# Mutating an antibody Fv against a bacterial histidine kinase

The target was a bacterial histidine kinase, possibly a single domain of it: MIVEFDRDLQDVLPRYLRGRQEDLGYLQLALTRKDFPSIEKISKRVADTAQKIGMTNLADIAKELVEHSMEHRQEECEAQVVKMRDFLTTVRPKFV

The starting Fv, with heavy (H:) and light (L:) chains each numbered sequentially: VH: QVQLVQSGAELKKPGSSVKVSCKASGYISSILTINWVKQAPGQGLEWIGRIIILFEAAHYNQDFKDKATLTVDKSTNTAYMELSSLRSEDTAVYYCARSYRMILDDWGQGTLVTVSS VL: DIQMTQSPSTLSASVGDRVTITCKASENIYKYLSWYQQKPGKAPKLLIYGASNLQTGVPSRFSGSGSGTDFTLTISSLQPDDFATYYCGQDKTLPFTFGQGTKVEVK

This is the structural model for those sequences.
């Protein structure tokens, strides 16, 4: 999936995405422990930062994860974490 | 649409330091990147570095890496540039400028820093 | 670092003249070039970006052309407000670098 970003972000975006891979790992662990408070906290941070940089697809995935974690919907949380993993593995930044 | 307002002129002694501020205001709908540019008296423009406020991520011109330090206050959208170990050749007007897609499209009014004994 | 060389350093002109300023990059910068106007005691003002795109609010008598290493700023009919110093600057790669400037002054 090609996503366009401001050229000013060329140096920071790889580090930002590595941080989201770390968040994915923490989310996967929290899912195995049914730690919904941690899922909510992490997904809020992902939603907030993704919105600010204009990565709206990731922000939307994370916002739904927030909602499902608040309702303790284990299977729905698992599905959103899969969507997050798939996005992070397929995203191809284009700098404009 | 973005307005950049810089702090006032500074008169400094050699060996001291100075911190110049650049406050961004107005409508900010995208990532805010603040660049700093030096202009010595009667001279051209020299890029010092930039900071991306959201990430507090700085990039420096190698020529200024030991002279300038860039910081931000995210709560007020204010960027700072500190110049250390001031010498006479640091006398200049210092501009902040916003970049958008690496284009310097909005500039502050400039801050004169004078270093004299 | 990419070196930017402007010519001429100083240009004497009269109102109504066609003014041409050139800028040469030490390597291919494609169209990643901007032109700035600066008046004494004032900040630089962006005129042209992407080699040929006119910034909002800039009069149409200003135009830019070129790509690669050779670029030109043209003022089709010089006005009293146009006496200033002009800089080119490249944004292909960091550090941003500027030409030495061209002072356009009253003949």

All structures and binding effects described here were predicted by computation, and none was measured.

## 1. H:L54I + L:D91N

H:L54I + L:D91N was predicted to leave binding about the same, so the starting Fv remained the parent, the best design so far. H:Ile54 rested against target Lys52 as the leucine had. L:Asn91 kept its backbone hydrogen bond to target Arg7 but, being neutral, lost the salt bridge. That charge pair therefore seemed dispensable here.

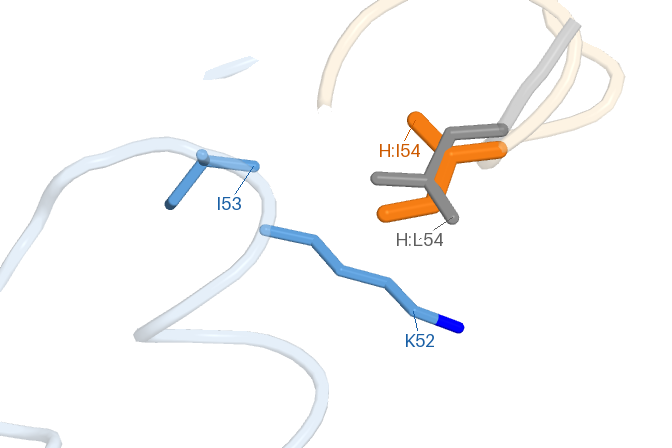
H:L54I beside target Lys52 and Ile53, with the old side chain gray, the new one orange and target residues blue. Throughout, dashed lines are the polar contacts of just the one model drawn; the text counts only contacts that most of the models share.

## 2. H:I31G + H:F55Y

The modelled interface deteriorated with H:I31G + H:F55Y, and the parent stayed. Glycine gave up the nonpolar contacts of H:Ile31 with target Leu9 and Ile53, forming a backbone-to-backbone hydrogen bond with target Lys52 instead. H:Tyr55 retained the phenylalanine's partners and added target Arg15. Elsewhere, H:Tyr100 engaged target Asp6 and Asp8, while H:Ile52 left target Val12. The new contacts may not have repaid the lost hydrophobic packing.

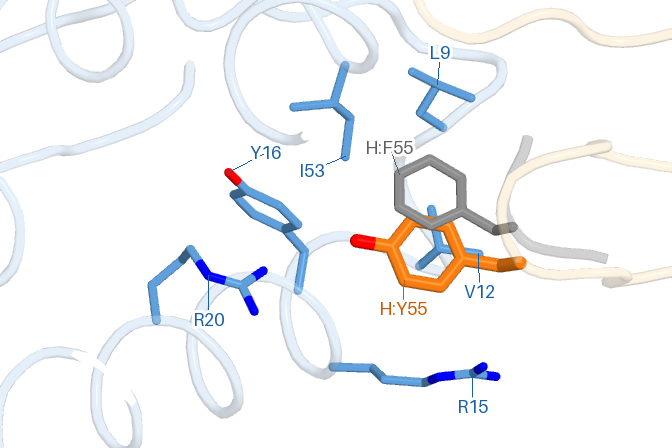
H:F55Y among target Leu9, Val12, Arg15, Tyr16 and Ile53.

## 3. H:R50K + H:R101H

H:R50K + H:R101H was predicted to improve binding and became the parent. H:Lys50 preserved the salt bridge to target Asp8, though not the arginine's other contacts there. H:His101 kept the backbone hydrogen bonds to target Asp6 and Arg7 and the contact with target Val96. It also settled against Asp6 and hydrogen-bonded to the Val96 backbone, while H:His59 gained a hydrogen bond to target Asp11. A compact, polar ring plausibly suited the space between Asp6 and Val96, although neither mutation was tested alone.

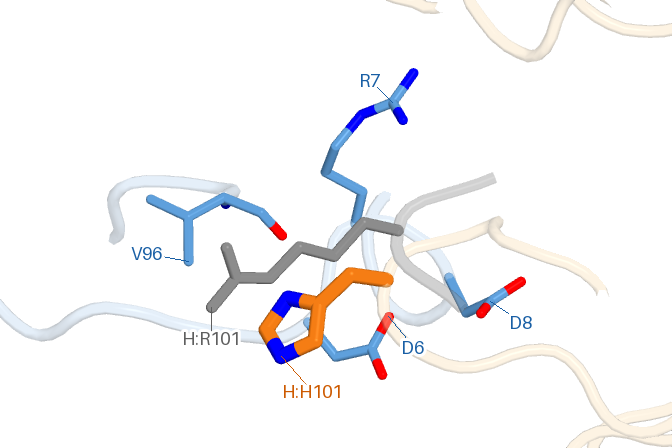
H:R101H with target Asp6, Arg7, Asp8 and Val96.

## 4. H:T33I + L:Y32V

The predicted effect of H:T33I + L:Y32V was strongly negative, and the design was dropped. In the parent, H:Thr33 lay against target Asp8 and L:Tyr32 against target Arg7. The mutant could not be placed reliably on the target, so its contacts were unknown. An aromatic ring offers arginine a broad face that valine cannot supply, which may have mattered.

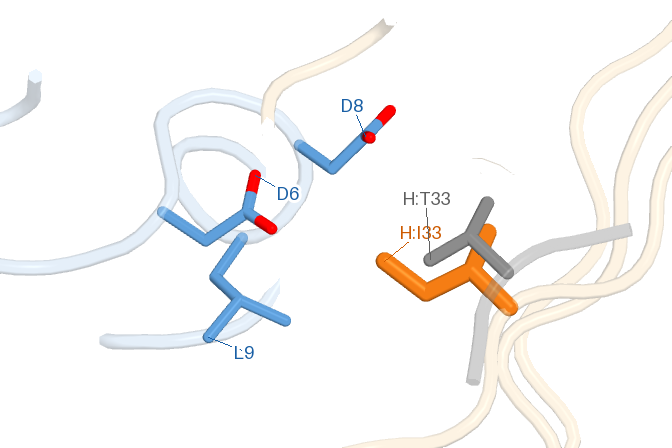
H:T33I near target Asp6, Asp8 and Leu9.

## 5. H:T33I + H:Y100K

With H:T33I + H:Y100K, predicted binding hardly changed, and the parent was retained. H:Ile33 met target Asp8 as threonine had, and H:Lys100, like the tyrosine, only grazed target Asp6 and Asp8. H:His59 lost its hydrogen bond to target Asp11. Because isoleucine was tolerated here, L:Y32V became the likelier cause of the setback in design 4.

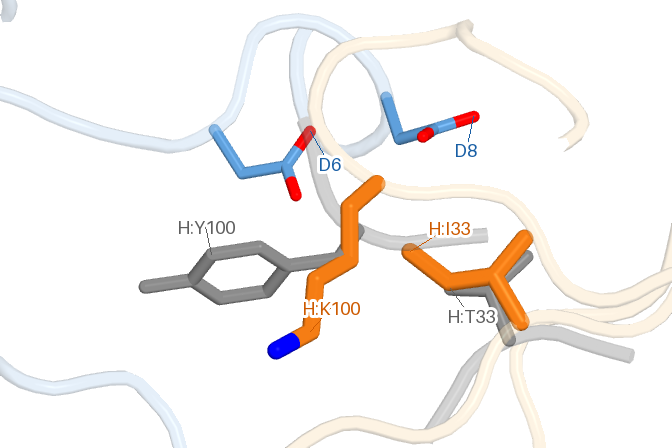
H:T33I + H:Y100K beside target Asp6 and Asp8.

## 6. H:S30Q + L:K92D

H:S30Q + L:K92D was predicted to impair binding and was not kept. H:Ser30 had brushed target Lys52, whereas glutamine found no lasting partner. L:Asp92 lost the backbone hydrogen bond that lysine had made to target Arg7, leaving only a marginal contact. An acid near an arginine can look attractive, but a salt bridge needs suitable geometry, and none appeared.

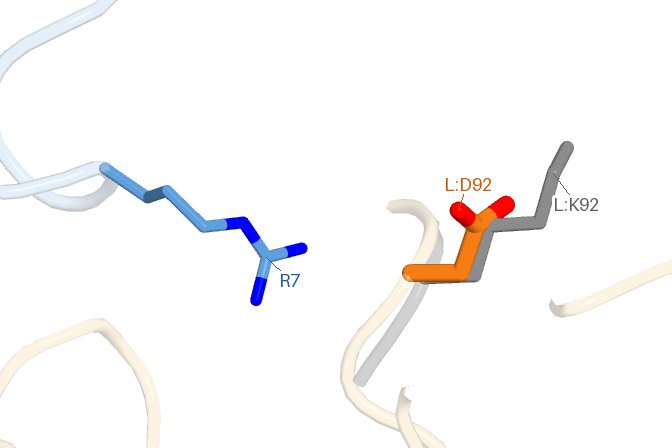
L:K92D next to target Arg7.

## 7. H:S30Y + L:Y32I

The modelled interface deteriorated sharply under H:S30Y + L:Y32I, so the parent stood. H:Tyr30 reached target Asp6 and Ile53, but L:Ile32 scarcely met target Arg7, where the ring had rested. Although H:Thr33 and H:Ile52 gained contacts with target Asp8, H:Met102 lost its packing and backbone hydrogen bond there, and H:His101 no longer lay against target Val96. Together with design 4, this suggested that L:Tyr32 helped seat the target against the third heavy-chain binding loop, CDR-H3.

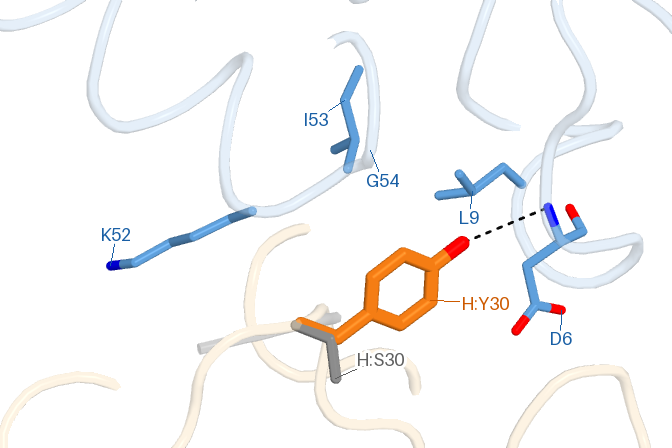
H:S30Y with target Asp6, Leu9, Lys52 and Ile53.

## 8. H:H59Y + H:Y100Q

H:H59Y + H:Y100Q had a positive predicted effect, and both mutations were carried forward. H:Tyr59 stayed against target Asp11 without the histidine's hydrogen bond. H:Gln100 remained at the fringe of target Asp6 and Asp8, much like the tyrosine before it. These contacts did not explain the gain.

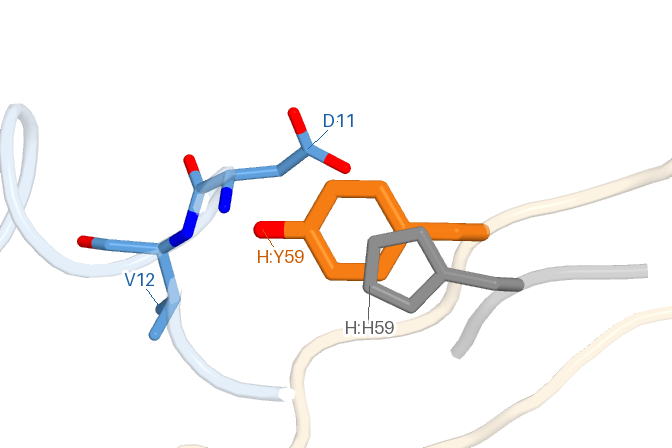
H:H59Y beside target Asp11 and Val12.

## 9. H:T33S + H:L54K

H:T33S + H:L54K was predicted to impair binding severely and was discarded. H:Ser33, lacking threonine's methyl group, exchanged packing against target Asp8 for a hydrogen bond. H:Lys54 still touched target Lys52, while H:Ile52 lost target Leu9. Reduced nonpolar contact, or a new positive charge beside a target lysine, could have been responsible, but the paired mutations left the cause open.

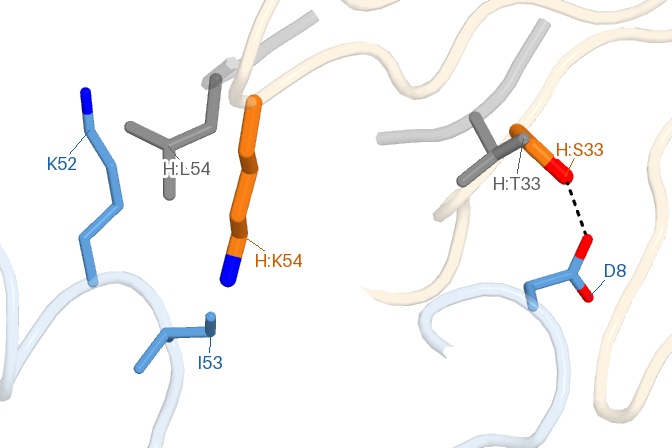
H:T33S + H:L54K with target Asp8, Lys52 and Ile53.

## 10. H:Y59H + H:H101R

For H:Y59H + H:H101R, which restored two starting residues, the predicted effect was negative, and the parent was unchanged. H:His59 recovered its hydrogen bond to target Asp11. H:Arg101 maintained its backbone hydrogen bonds to target Asp6, Arg7 and Asp8, but lost the histidine's packing against Asp6 and its bond to the backbone of target Val96. This agreed with designs 3 and 8 without separating the two positions.

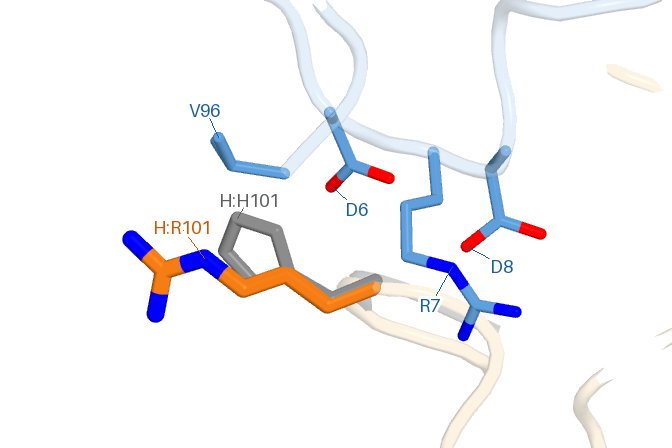
H:H101R among target Asp6, Arg7, Asp8 and Val96.

## 11. H:I31T + H:K50P

H:I31T + H:K50P made the modelled interface deteriorate greatly, and neither mutation was kept. No dependable bound arrangement emerged. In the parent, H:Ile31 had covered target Leu9 and Ile53, while H:Lys50 held target Asp8 through a salt bridge and a hydrogen bond to its backbone. Proline can provide neither interaction and can distort a strand, making it a plausible culprit.

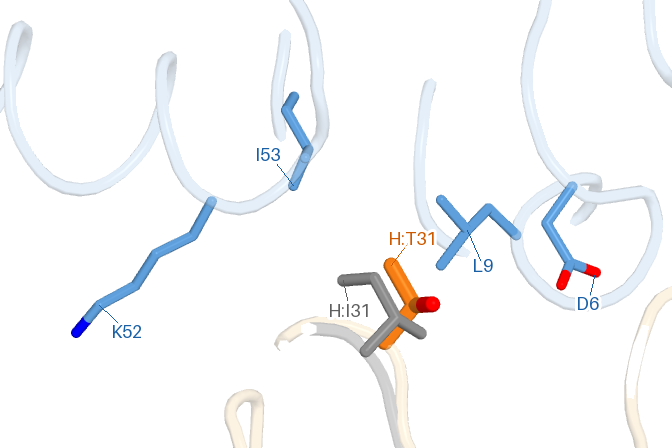
H:I31T, overlaid on the parent's pose, near target Asp6, Leu9, Lys52 and Ile53.

## 12. H:I31F + H:I52N

A large negative effect was predicted for H:I31F + H:I52N, which was set aside. H:Phe31 contacted target Asp8 and Leu9 in place of Leu9 and Ile53. H:Ile52 had nestled against target Leu9 and Val12, but asparagine only skimmed Leu9, and H:Lys50 lost its bond to the backbone of target Asp8. A polar amide probably suited this hydrophobic helix face poorly, though the bulky phenylalanine may also have contributed.

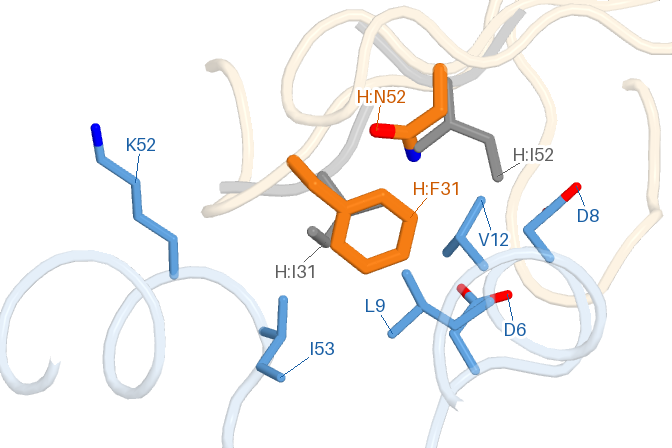
H:I31F + H:I52N with target Asp8, Leu9, Val12 and Ile53.

## 13. H:I31T + H:M102K

The predicted effect of H:I31T + H:M102K was roughly neutral, so the parent remained. H:Thr31 kept target Leu9 but lost target Ile53. H:Lys102 preserved the methionine's contacts and added a hydrogen bond to target Gln10 and a salt bridge to target Asp11, while bringing its charge close to the positive target Arg7. H:Lys50 also paired with Asp11, but H:Ile52 left Leu9 and H:His101 lost its backbone bond to target Asp8. Gains and losses may have cancelled. The tolerance of threonine pointed to proline as the main problem in design 11.

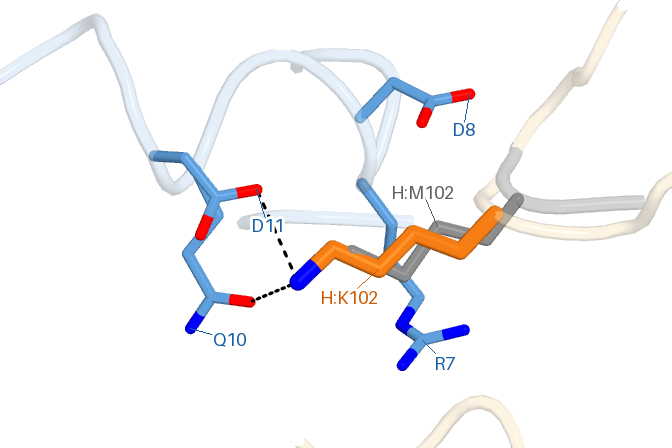
H:M102K among target Arg7, Asp8, Gln10 and Asp11.

## 14. H:T33V + H:I53R

The modelled interface improved with H:T33V + H:I53R, and this design became the parent. Valine, shaped like threonine but with a methyl for the hydroxyl, still sat against target Asp8. Neither H:Ile53 nor H:Arg53 made persistent contact with the target, while H:Ile31 newly reached target Asp6. A subtle adjustment of the loops was possible, but the contacts did not reveal which mutation helped.

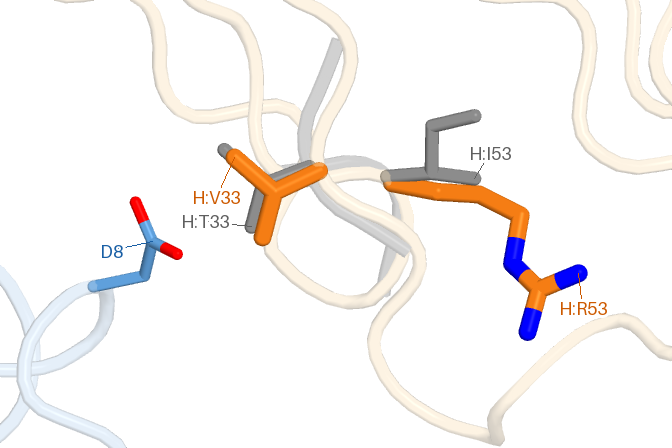
H:T33V + H:I53R shown with target Asp8.

## 15. H:S99G + L:Y32Q

H:S99G + L:Y32Q was predicted to impair binding greatly and went no further. The binding geometry was too uncertain to read new contacts from. Glycine removed the hydroxyl through which H:Ser99 had bonded to target Asp8, and glutamine removed the ring beside target Arg7. Either loss could have unsettled the hold on these adjacent residues.

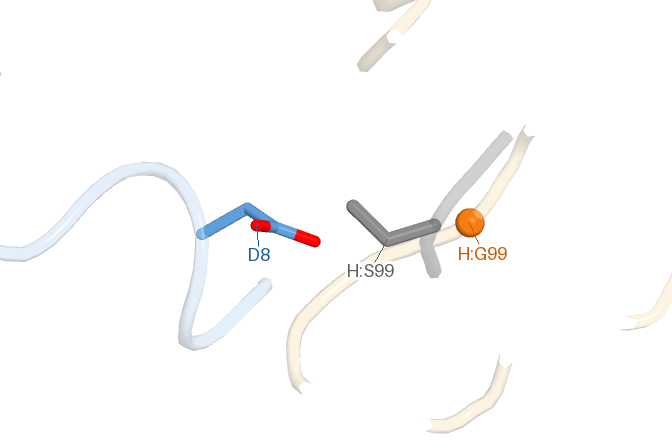
H:S99G, superimposed on the parent's pose, beside target Asp8.

## 16. H:F55Y + H:H101M

With H:F55Y + H:H101M, the modelled interface deteriorated markedly, and the parent was kept. H:Phe55 had spanned target Leu9, Val12, Tyr16 and Ile53, whereas tyrosine retained only Val12 and Tyr16. H:Met101 kept its own backbone bonds but lost the packing against target Asp6 and the hydrogen bond to the backbone of target Val96. H:Tyr59 gained contact with Val12. As in design 2, an added hydroxyl may have suited the nonpolar patch poorly, and methionine lacked histidine's polar ring.

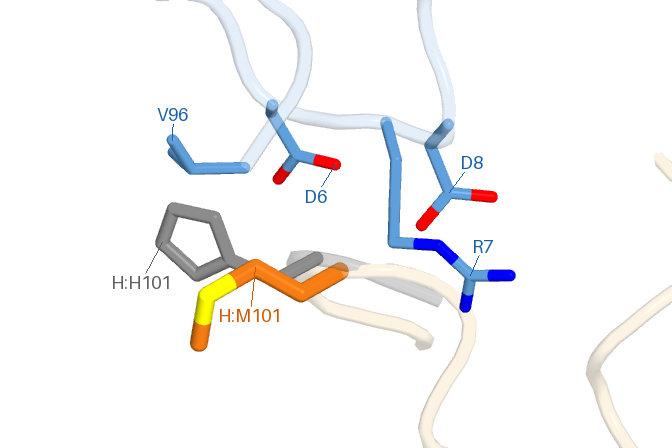
H:H101M with target Asp6, Arg7, Asp8 and Val96.

## 17. H:S99N + L:D91N

The predicted effect of H:S99N + L:D91N was strongly negative, and the pair was rejected. No trustworthy complex was obtained. In the parent, H:Ser99 had hydrogen-bonded to target Asp8, and L:Asp91 had paired with target Arg7. Since L:D91N was tolerated in design 1, albeit in an earlier background, suspicion fell on H:Asn99, perhaps too large to reproduce serine's bond.

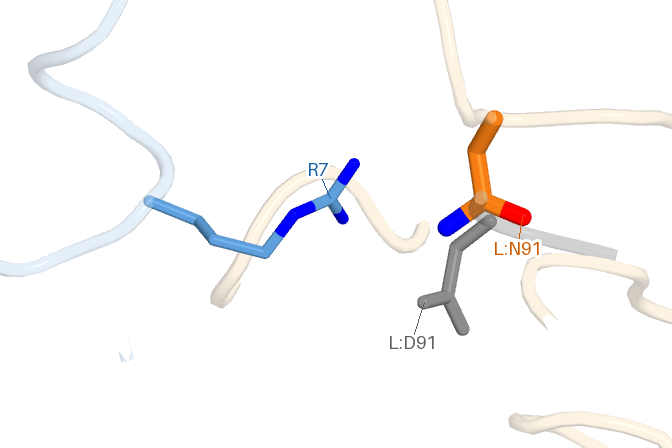
L:D91N next to target Arg7.

## 18. H:L54I + H:H101N

H:L54I + H:H101N was predicted to impair binding and was not adopted. H:Ile54 maintained contact with target Lys52. H:Asn101 kept its backbone bonds and the packing against target Asp6, but its side chain bonded to the backbone of target Arg7 and left target Val96 altogether. Given the tolerance of H:L54I in design 1, losing the histidine was the likelier cause.

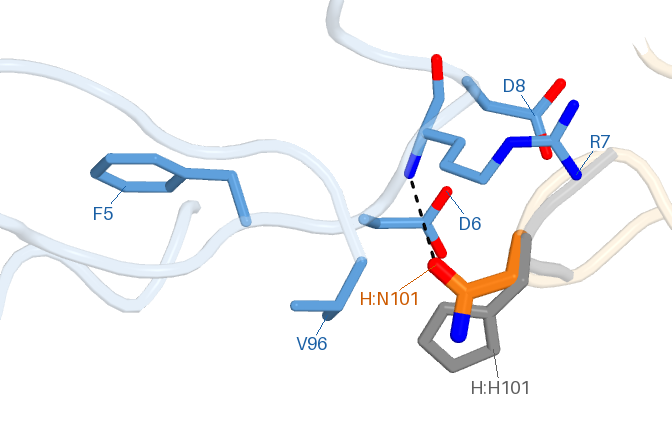
H:H101N among target Phe5, Asp6, Arg7, Asp8 and Val96.

## The resulting Fv

Design 14 was the best overall, with a confidently modelled interface and far better predicted binding than the start. It carried H:T33V + H:R50K + H:I53R + H:H59Y + H:Y100Q + H:R101H and an unchanged light chain.

Its sequence was: VH: QVQLVQSGAELKKPGSSVKVSCKASGYISSILVINWVKQAPGQGLEWIGKIIRLFEAAYYNQDFKDKATLTVDKSTNTAYMELSSLRSEDTAVYYCARSQHMILDDWGQGTLVTVSS VL: DIQMTQSPSTLSASVGDRVTITCKASENIYKYLSWYQQKPGKAPKLLIYGASNLQTGVPSRFSGSGSGTDFTLTISSLQPDDFATYYCGQDKTLPFTFGQGTKVEVK

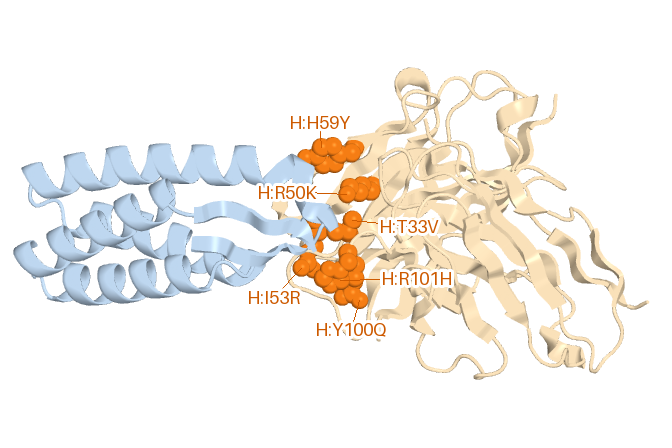
The final complex, with the target pale blue, the binder pale orange and side chains differing from the start as orange spheres.

## What the predictions favored

The predictions favored a close grip on target Asp6, Arg7 and Asp8. Asp8 was met by a positive charge from H:Lys50, a small hydroxyl from H:Ser99, a branched side chain from H:Val33 and the backbone of H:His101 and H:Met102. Arg7 lay against aromatic L:Tyr32 and paired with L:Asp91, whose charge seemed less important. At H:101, only histidine, among the residues tried, fitted against both target Asp6 and Val96.

The target's hydrophobic patch of Leu9, Val12, Tyr16 and Ile53 was best served by nonpolar H:Ile31, H:Ile52 and H:Phe55. At the edges, leucine or isoleucine at H:54 suited target Lys52, and H:Tyr59 rested against target Asp11. H:Arg53 and H:Gln100 arrived in improved designs without a clear contact role.

The predictions disfavored designs that replaced L:Tyr32, H:Ser99 or H:His101, put proline at H:50, or added polarity at H:52, H:54 or H:55. Because mutations always came in pairs, these preferences remained inferences. Extra hydrogen bonds and salt bridges brought no predicted gain in designs that also gave up hydrophobic packing.